Side chain choices in a minibinder against a Vibrio ASCH domain protein

A lysine juts from a helix of the target, an ASCH domain-containing protein from Vibrio, placing a positive charge beside a hydrophobic patch that runs onto the neighbouring strands. This was the site for a helical minibinder of 76 residues. Every structure here was modelled, and every verdict on binding was a prediction from those models rather than a measurement.

Target sequence: MAQFDYKKITKKTKKLIRAAGAQFTVERNGRKRRGYMVMDGVEKGWRDDHLTETETATCICDIEVLQGDVLSFTKLRVEYRVVDSSPEQPNGEPIYWNVSISR

Starting binder: SLKGLMKKEKEEALEMMRLMKEGIAEIMKMTKEGKTDKEIVKAVRKIFAGSSDPNAFNKFMIYAVRLYDNHDELFQ

The predicted pose of the binder on its target:
Amino acid sequence: MAQFDYKKITKKTKKLIRAAGAQFTVERNGRKRRGYMVMDGVEKGWRDDHLTETETATCICDIEVLQGDVLSFTKLRVEYRVVDSSPEQPNGEPIYWNVSISR
Amino acid sequence: SLKGLMKKEKEEALEMMRLMKEGIAEIMKMTKEGKTDKEIVKAVRKIFAGSSDPNAFNKFMIYAVRLYDNHDELFQ
Repeated sequence: MAQFDYKKITKKTKKLIRAAGAQFTVERNGRKRRGYMVMDGVEKGWRDDHLTETETATCICDIEVLQGDVLSFTKLRVEYRVVDSSPEQPNGEPIYWNVSISR
Repeated sequence: SLKGLMKKEKEEALEMMRLMKEGIAEIMKMTKEGKTDKEIVKAVRKIFAGSSDPNAFNKFMIYAVRLYDNHDELFQ
């Protein structure tokens, strides 16, 4: 039933993200955390009916990140800001996060 | 029929769909065989190495994680 399957799903999902994703660090309140994120490219966006070049990406990651966090991808030498973060929590316990990032 | 300008785009979309089916099949096969997630990801990267879309692998992995979660999750 749900509890056994939920734990198995959580473990597999996070392992896939860690295996496929880029490593990042995030620092908040003096605490630095490490996570992995799979990023679906950088997209140019439109704003206020005018063409703008805004780099955003739709992502998933294995640790909690919050709106406004700065994610440092040291190997890629790039930083992104978290625009939105929503946990996937089918049983109230988060298993991964759906994240929008931008520069 | 598609215009000549769009023939290349149609071919690329069909190839991406083929690669995505192959990627899902590979994940399912290797998981059943007890392979590690790193071994699985390495195999999937090879499947998408020939794609003209530099984001193909990452797009697929996001799709696969969400697909795996939905099929094994408790929404049924």

In the starting model, that lysine, K12, met binder T31 on helix 1, D37 on helix 2 and Y68 on helix 3. Helix 3 supplied most of the remaining interface, lying across the target's helix and strands. Each candidate below was made from the best design so far and compared with it, and all substitutions were in the binder.

The takeaway for K59N was that predicted binding deteriorated. K59, on helix 3, had rested against target D40, and the variant could not be placed reliably. A short, neutral amide probably made a poorer partner for that acid than a long, positive lysine.

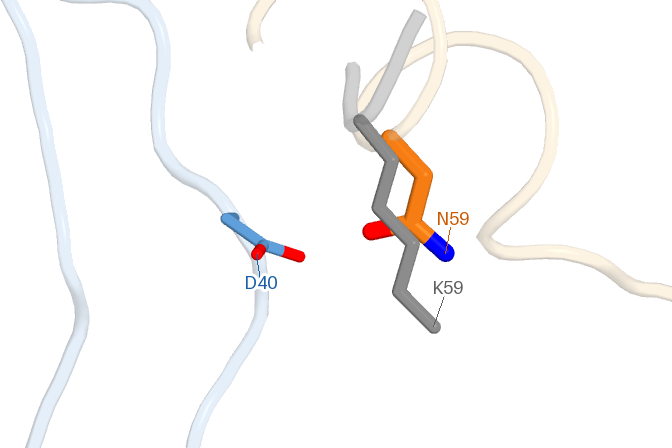
K59N overlaid on the earlier pose near target D40, with the old side chain gray, the new one orange and target residues blue. Each close-up shows one of several predicted models, with close polar atoms joined by dashes; the text goes by what most predictions agree on, which may be fewer bonds.

When the binder took on I62L/L74V, the result was a predicted loss of binding. I62, on helix 3, had sat against target V38, D40 and I60, while loop residue L74 had no lasting contact. No dependable complex emerged. Leucine's different branching may have fitted the strands poorly, though the pair did not isolate either change.

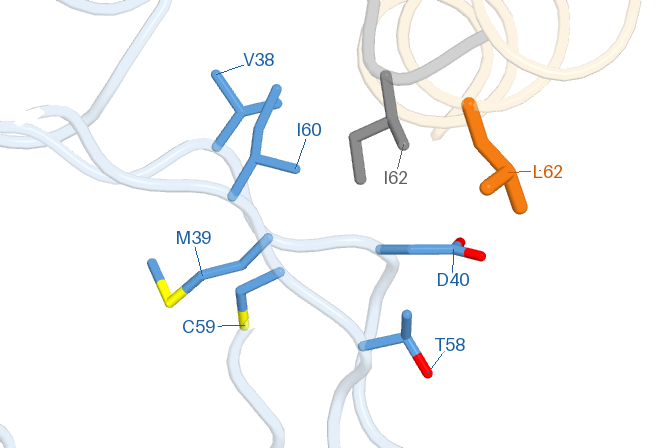
I62L overlaid on the earlier pose, with target V38, D40 and I60.

With L74D installed, the binder was predicted to be about equivalent, and the change was not kept. Neither leucine nor aspartate engaged the target steadily. Tolerance of so different a side chain suggested that I62L had been the likelier culprit in the previous pair.

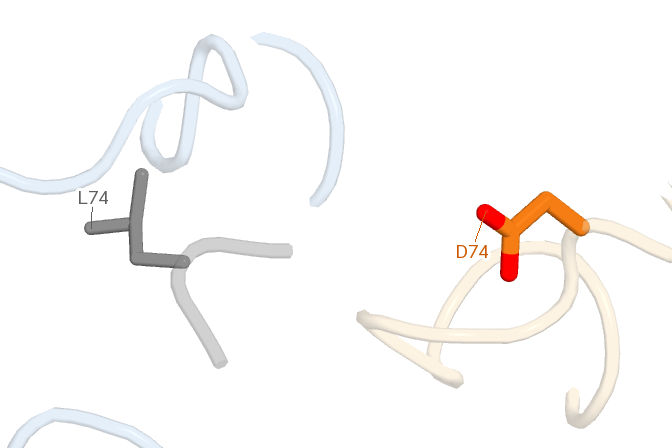
L74D with the old binder overlaid on the new pose and no target residue near enough to draw.

For E22L/T31S, computed binding held roughly steady, and neither substitution was carried forward. Position 22 on helix 1 stayed out of the interface. T31 had hydrogen bonded to target K12, whereas S31 made a backbone hydrogen bond to target K8, and binder Y68 moved from target K12 to I9. These looked like even trades.

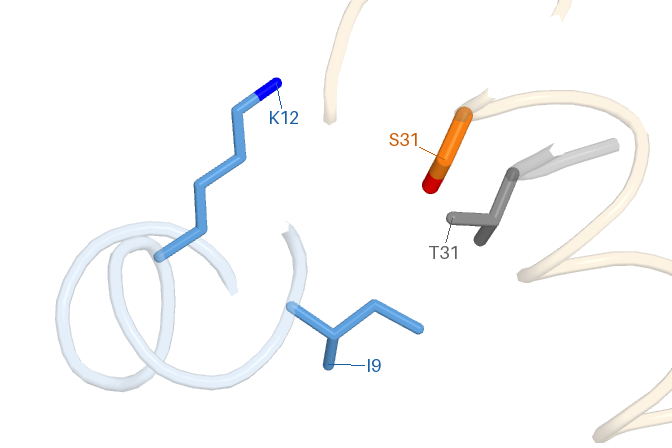
T31S with target I9 and K12.

Giving the binder D37E produced a large improvement in predicted binding, and this became the best design so far. Aspartate had formed a salt bridge with target K12 and touched K15. Glutamate kept both interactions and also reached target L16, while binder Y68 gained contact with target I9. The extra methylene probably let the side chain lie along the target helix while still pairing its charge.

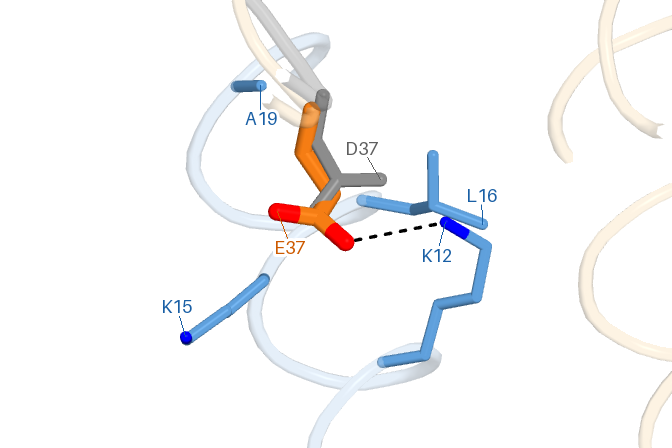
D37E with target K12, K15, L16 and A19.

With E37Q in place, the binder was predicted to be far inferior. The salt bridge to target K12 and contacts with K15 and L16 gave way to an uncertain placement. Glutamine has nearly glutamate's shape but no charge, which pointed to the value of an acid beside these lysines.

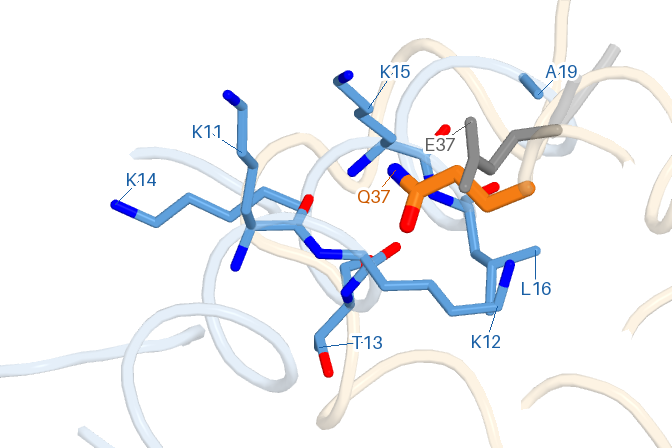
E37Q overlaid on the earlier pose, with target K12, K15 and L16.

The verdict on I62N was that modelled binding deteriorated sharply. Isoleucine had covered target V38, D40 and I60, and asparagine yielded no trustworthy arrangement. Burying an amide against valine and isoleucine would cost it hydrogen bonds to water, a plausible reason for the drop.

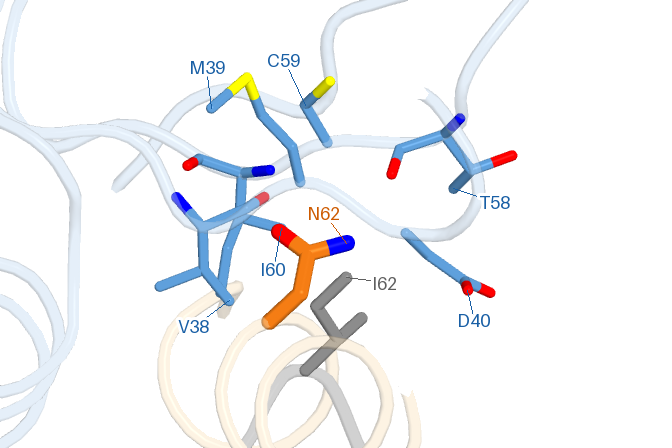
I62N overlaid on the earlier pose, with target V38, D40 and I60.

When the binder took on F57A, a large loss of binding was predicted. The ring on helix 3 had leaned on target A20, and without it the docking became unreliable. Alanine probably left a gap opposite that small residue and may also have loosened the binder's own core.

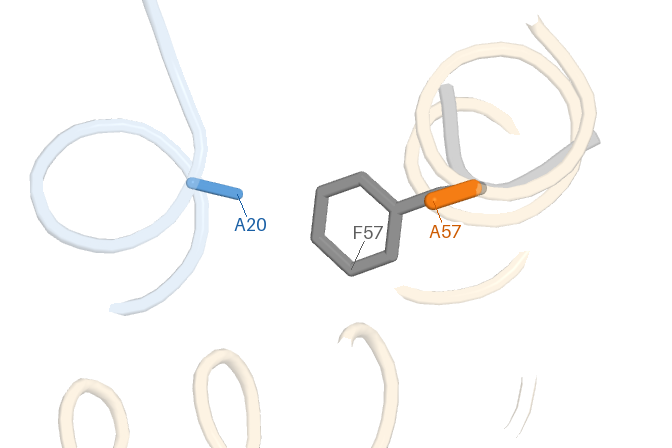
F57A overlaid on the earlier pose, with target A20.

Carrying E37I, the binder came out inferior in the prediction. Isoleucine touched target K12, K15 and L16 but could form no salt bridge. The binder shifted, its T31 losing the hydrogen bond to target K12 and its V65 losing target I17. Hydrophobic contact may have compensated in a way glutamine could not, but of the residues tried here only glutamate combined reach with charge.

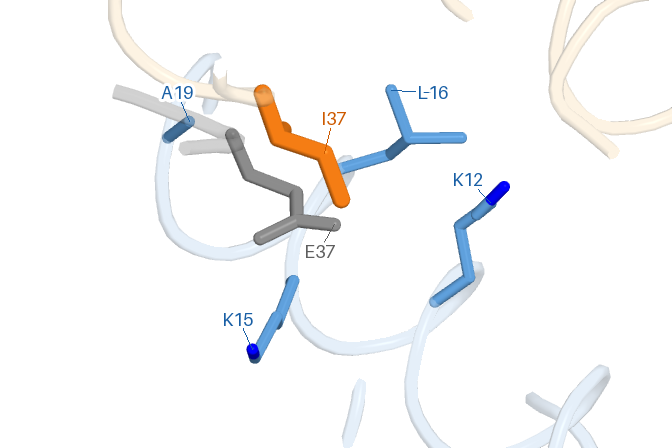
E37I with target K12, K15, L16 and A19.

The takeaway for R66Y was a steep decline in predicted binding. R66, on helix 3, had hydrogen bonded to target N98, and the variant found no convincing position. A rigid ring presumably could not reproduce the flexible arginine's reach to that strand.

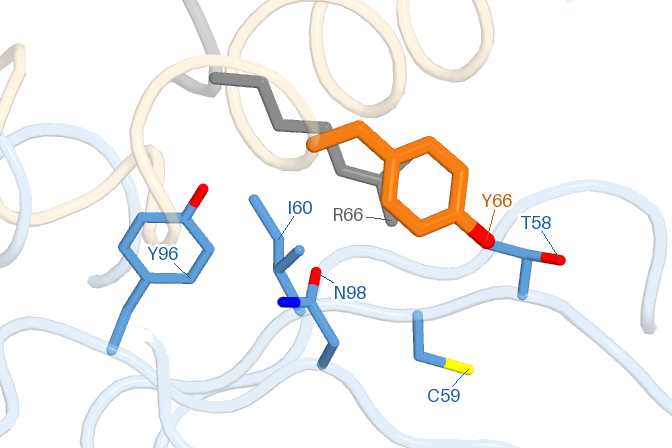
R66Y overlaid on the earlier pose, with target I60, Y96 and N98.

Introducing V41F resulted in a large computed loss of binding. Valine on helix 2 had nestled against target A19 and A20, while phenylalanine left the complex poorly defined. Alanines let helices approach closely, so there was probably no room for a ring.

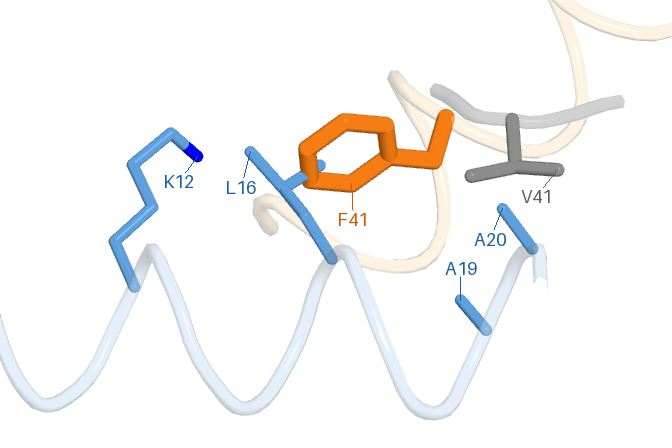
V41F overlaid on the earlier pose, with target L16, A19 and A20.

With D72P installed, the binder was predicted to be far superior, making D37E/D72P the best design so far. Aspartate in the loop after helix 3 had no stable partner, whereas proline lay against target I9. Binder V65 lost contact with target I17, and binder D69 with target E88. Proline may have outweighed these changes by offering a compact nonpolar surface and restraining the loop.

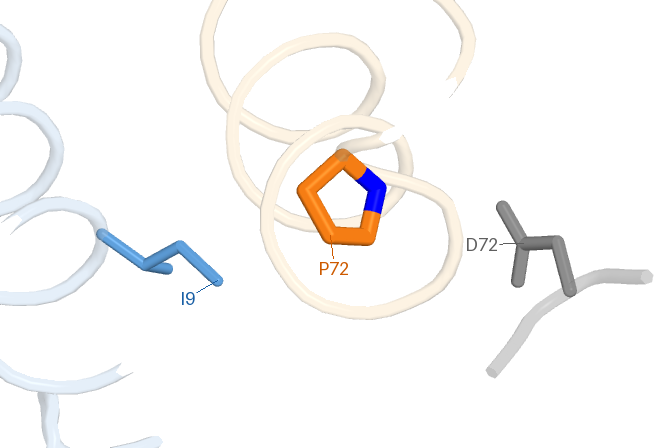
D72P with the old binder overlaid on the new pose, beside target I9.

For R45M/I62Q, predicted binding deteriorated severely. R45, on helix 2, had hydrogen bonded to the backbone of target A20, which a methionine side chain cannot do, and glutamine put a polar group where I62 had met target V38 and I60. The model gave no reliable geometry, and either substitution could have been responsible.

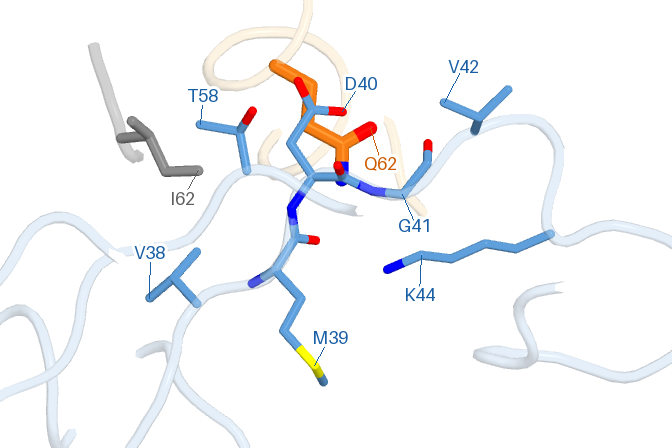
I62Q overlaid on the earlier pose, with target V38, M39 and D40.

When the binder took on V65I, essentially no change in binding was predicted, so valine stayed. On helix 3, V65 had by then been touching target L16, I60 and Y96. Isoleucine exchanged Y96 for target I17, while binder M61 lost target L16. The added carbon seemed only to redistribute contact across the hydrophobic patch.

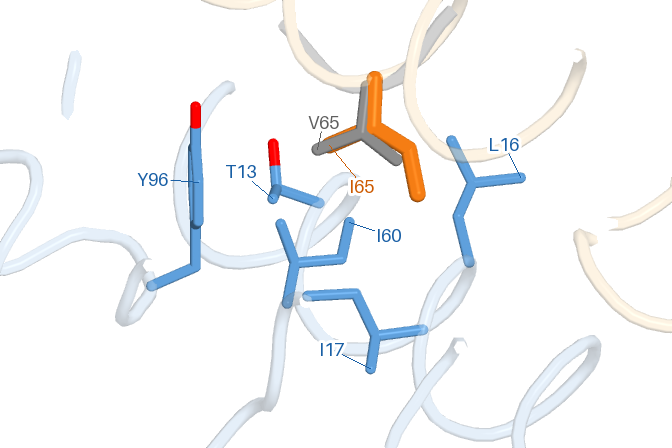
V65I with target L16, I17, I60 and Y96.

With P72Y in place, the binder was modelled as inferior. Tyrosine kept proline's contact with target I9 and added target F4, so the contacts did not explain the result. Since both aspartate and tyrosine trailed proline, its backbone restraint may have been what mattered.

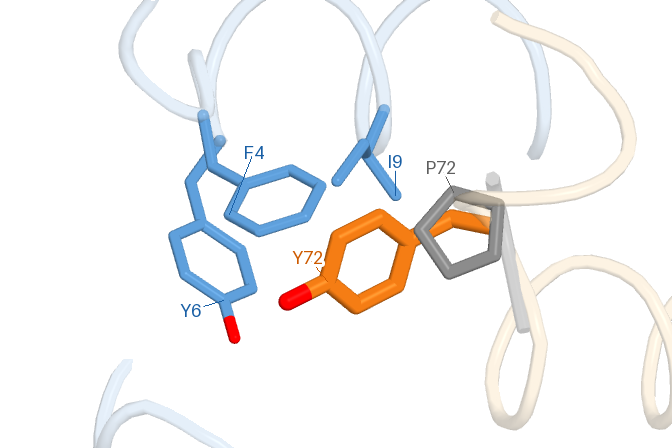
P72Y with target F4, Y6 and I9.

The verdict on N58L was a large drop in expected binding. N58, on helix 3, had touched target V38 and M39 and hydrogen bonded to the M39 backbone. The leucine variant could not be docked with confidence. Although similar in size, leucine would probably have left that backbone group without a partner.

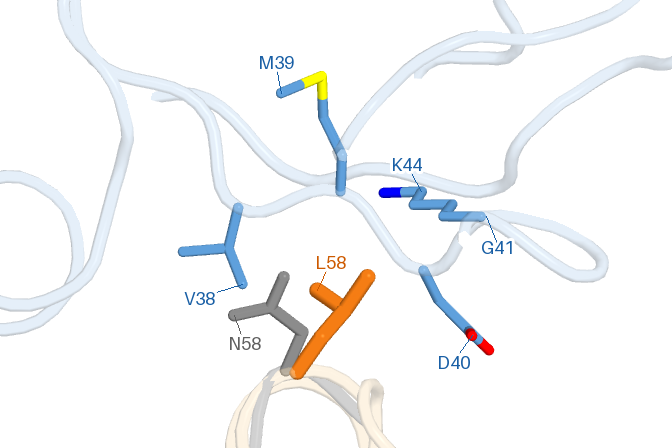
N58L overlaid on the earlier pose, with target V38, M39 and D40.

Giving the binder M61Y led to a heavy predicted loss of binding. Methionine on helix 3 had fitted against target L16 and A20, and tyrosine produced no credible complex. A space suited to a slim, flexible chain likely could not accept a broad ring with a polar tip.

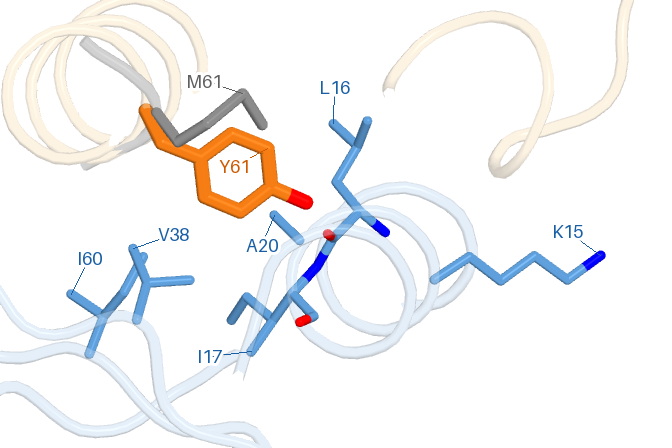
M61Y overlaid on the earlier pose, with target L16, I17 and A20.

With A64F/D69V installed, the binder was predicted to be superior, and both helix 3 substitutions were kept. A64 had made no consistent contact, while F64 reached target L16. D69 had touched target Y96 but sat near the like charge of target E88. V69 kept Y96 and added target T13, P90 and I95, and binder N70 now lay against target E88 and hydrogen bonded to it. Added hydrophobic contact and relief of repulsion were both plausible contributors, but neither substitution was tested alone.

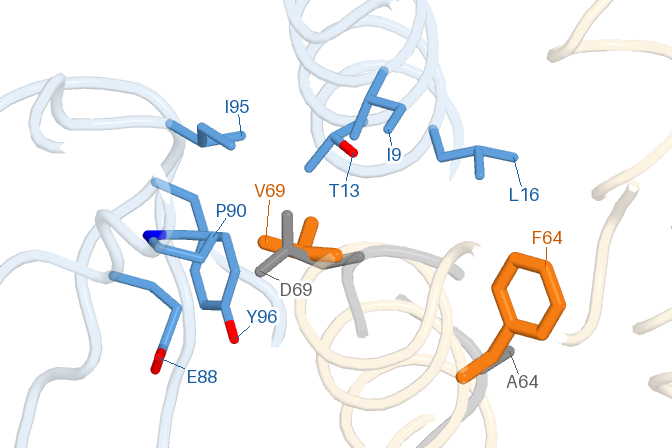
A64F/D69V with target T13, L16, E88, P90, I95 and Y96.

The best design overall was D37E/A64F/D69V/D72P, predicted to bind far better than the start and with a confidently modelled interface.

Its sequence: SLKGLMKKEKEEALEMMRLMKEGIAEIMKMTKEGKTEKEIVKAVRKIFAGSSDPNAFNKFMIYFVRLYVNHPELFQ

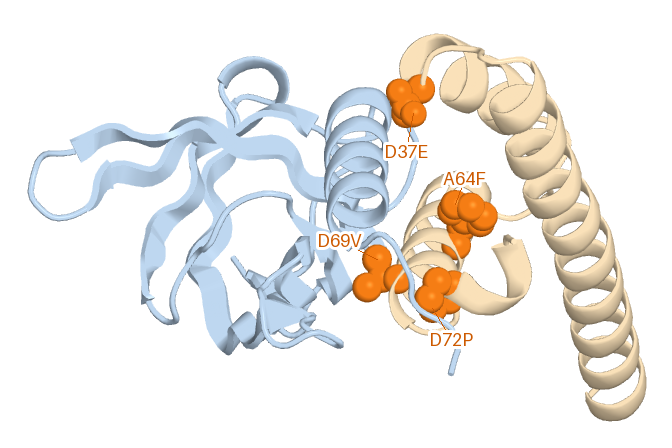
The whole final complex, with the target pale blue, the binder pale orange and side chains that differ from the start as orange spheres.

For this target, the predictions favored an acid with glutamate's reach at binder position 37, facing target K12, K15 and L16. Across the hydrophobic patch they favored closely fitted nonpolar binder residues: a small V41, an aromatic F57, a flexible M61, a branched I62, and valine or isoleucine at 65. F64 and V69 together extended that surface, and proline suited position 72 beside target I9 and F4. Around the edge, the preferred design kept binder N58 and R45 bonded to the target's backbone, K59 beside target D40, and R66 bonded to target N98, although R45 was never changed alone.

The things to avoid, by these predictions, were a neutral residue at binder position 37, aromatic rings at 41, 61 or 66, a polar residue at 62, trimming 57, and giving up the hydrogen bond at 58 or the charge at 59. An acid next to target E88 was probably unhelpful too. Binder positions 22 and 74, which had no steady contact with the target, appeared to leave more freedom.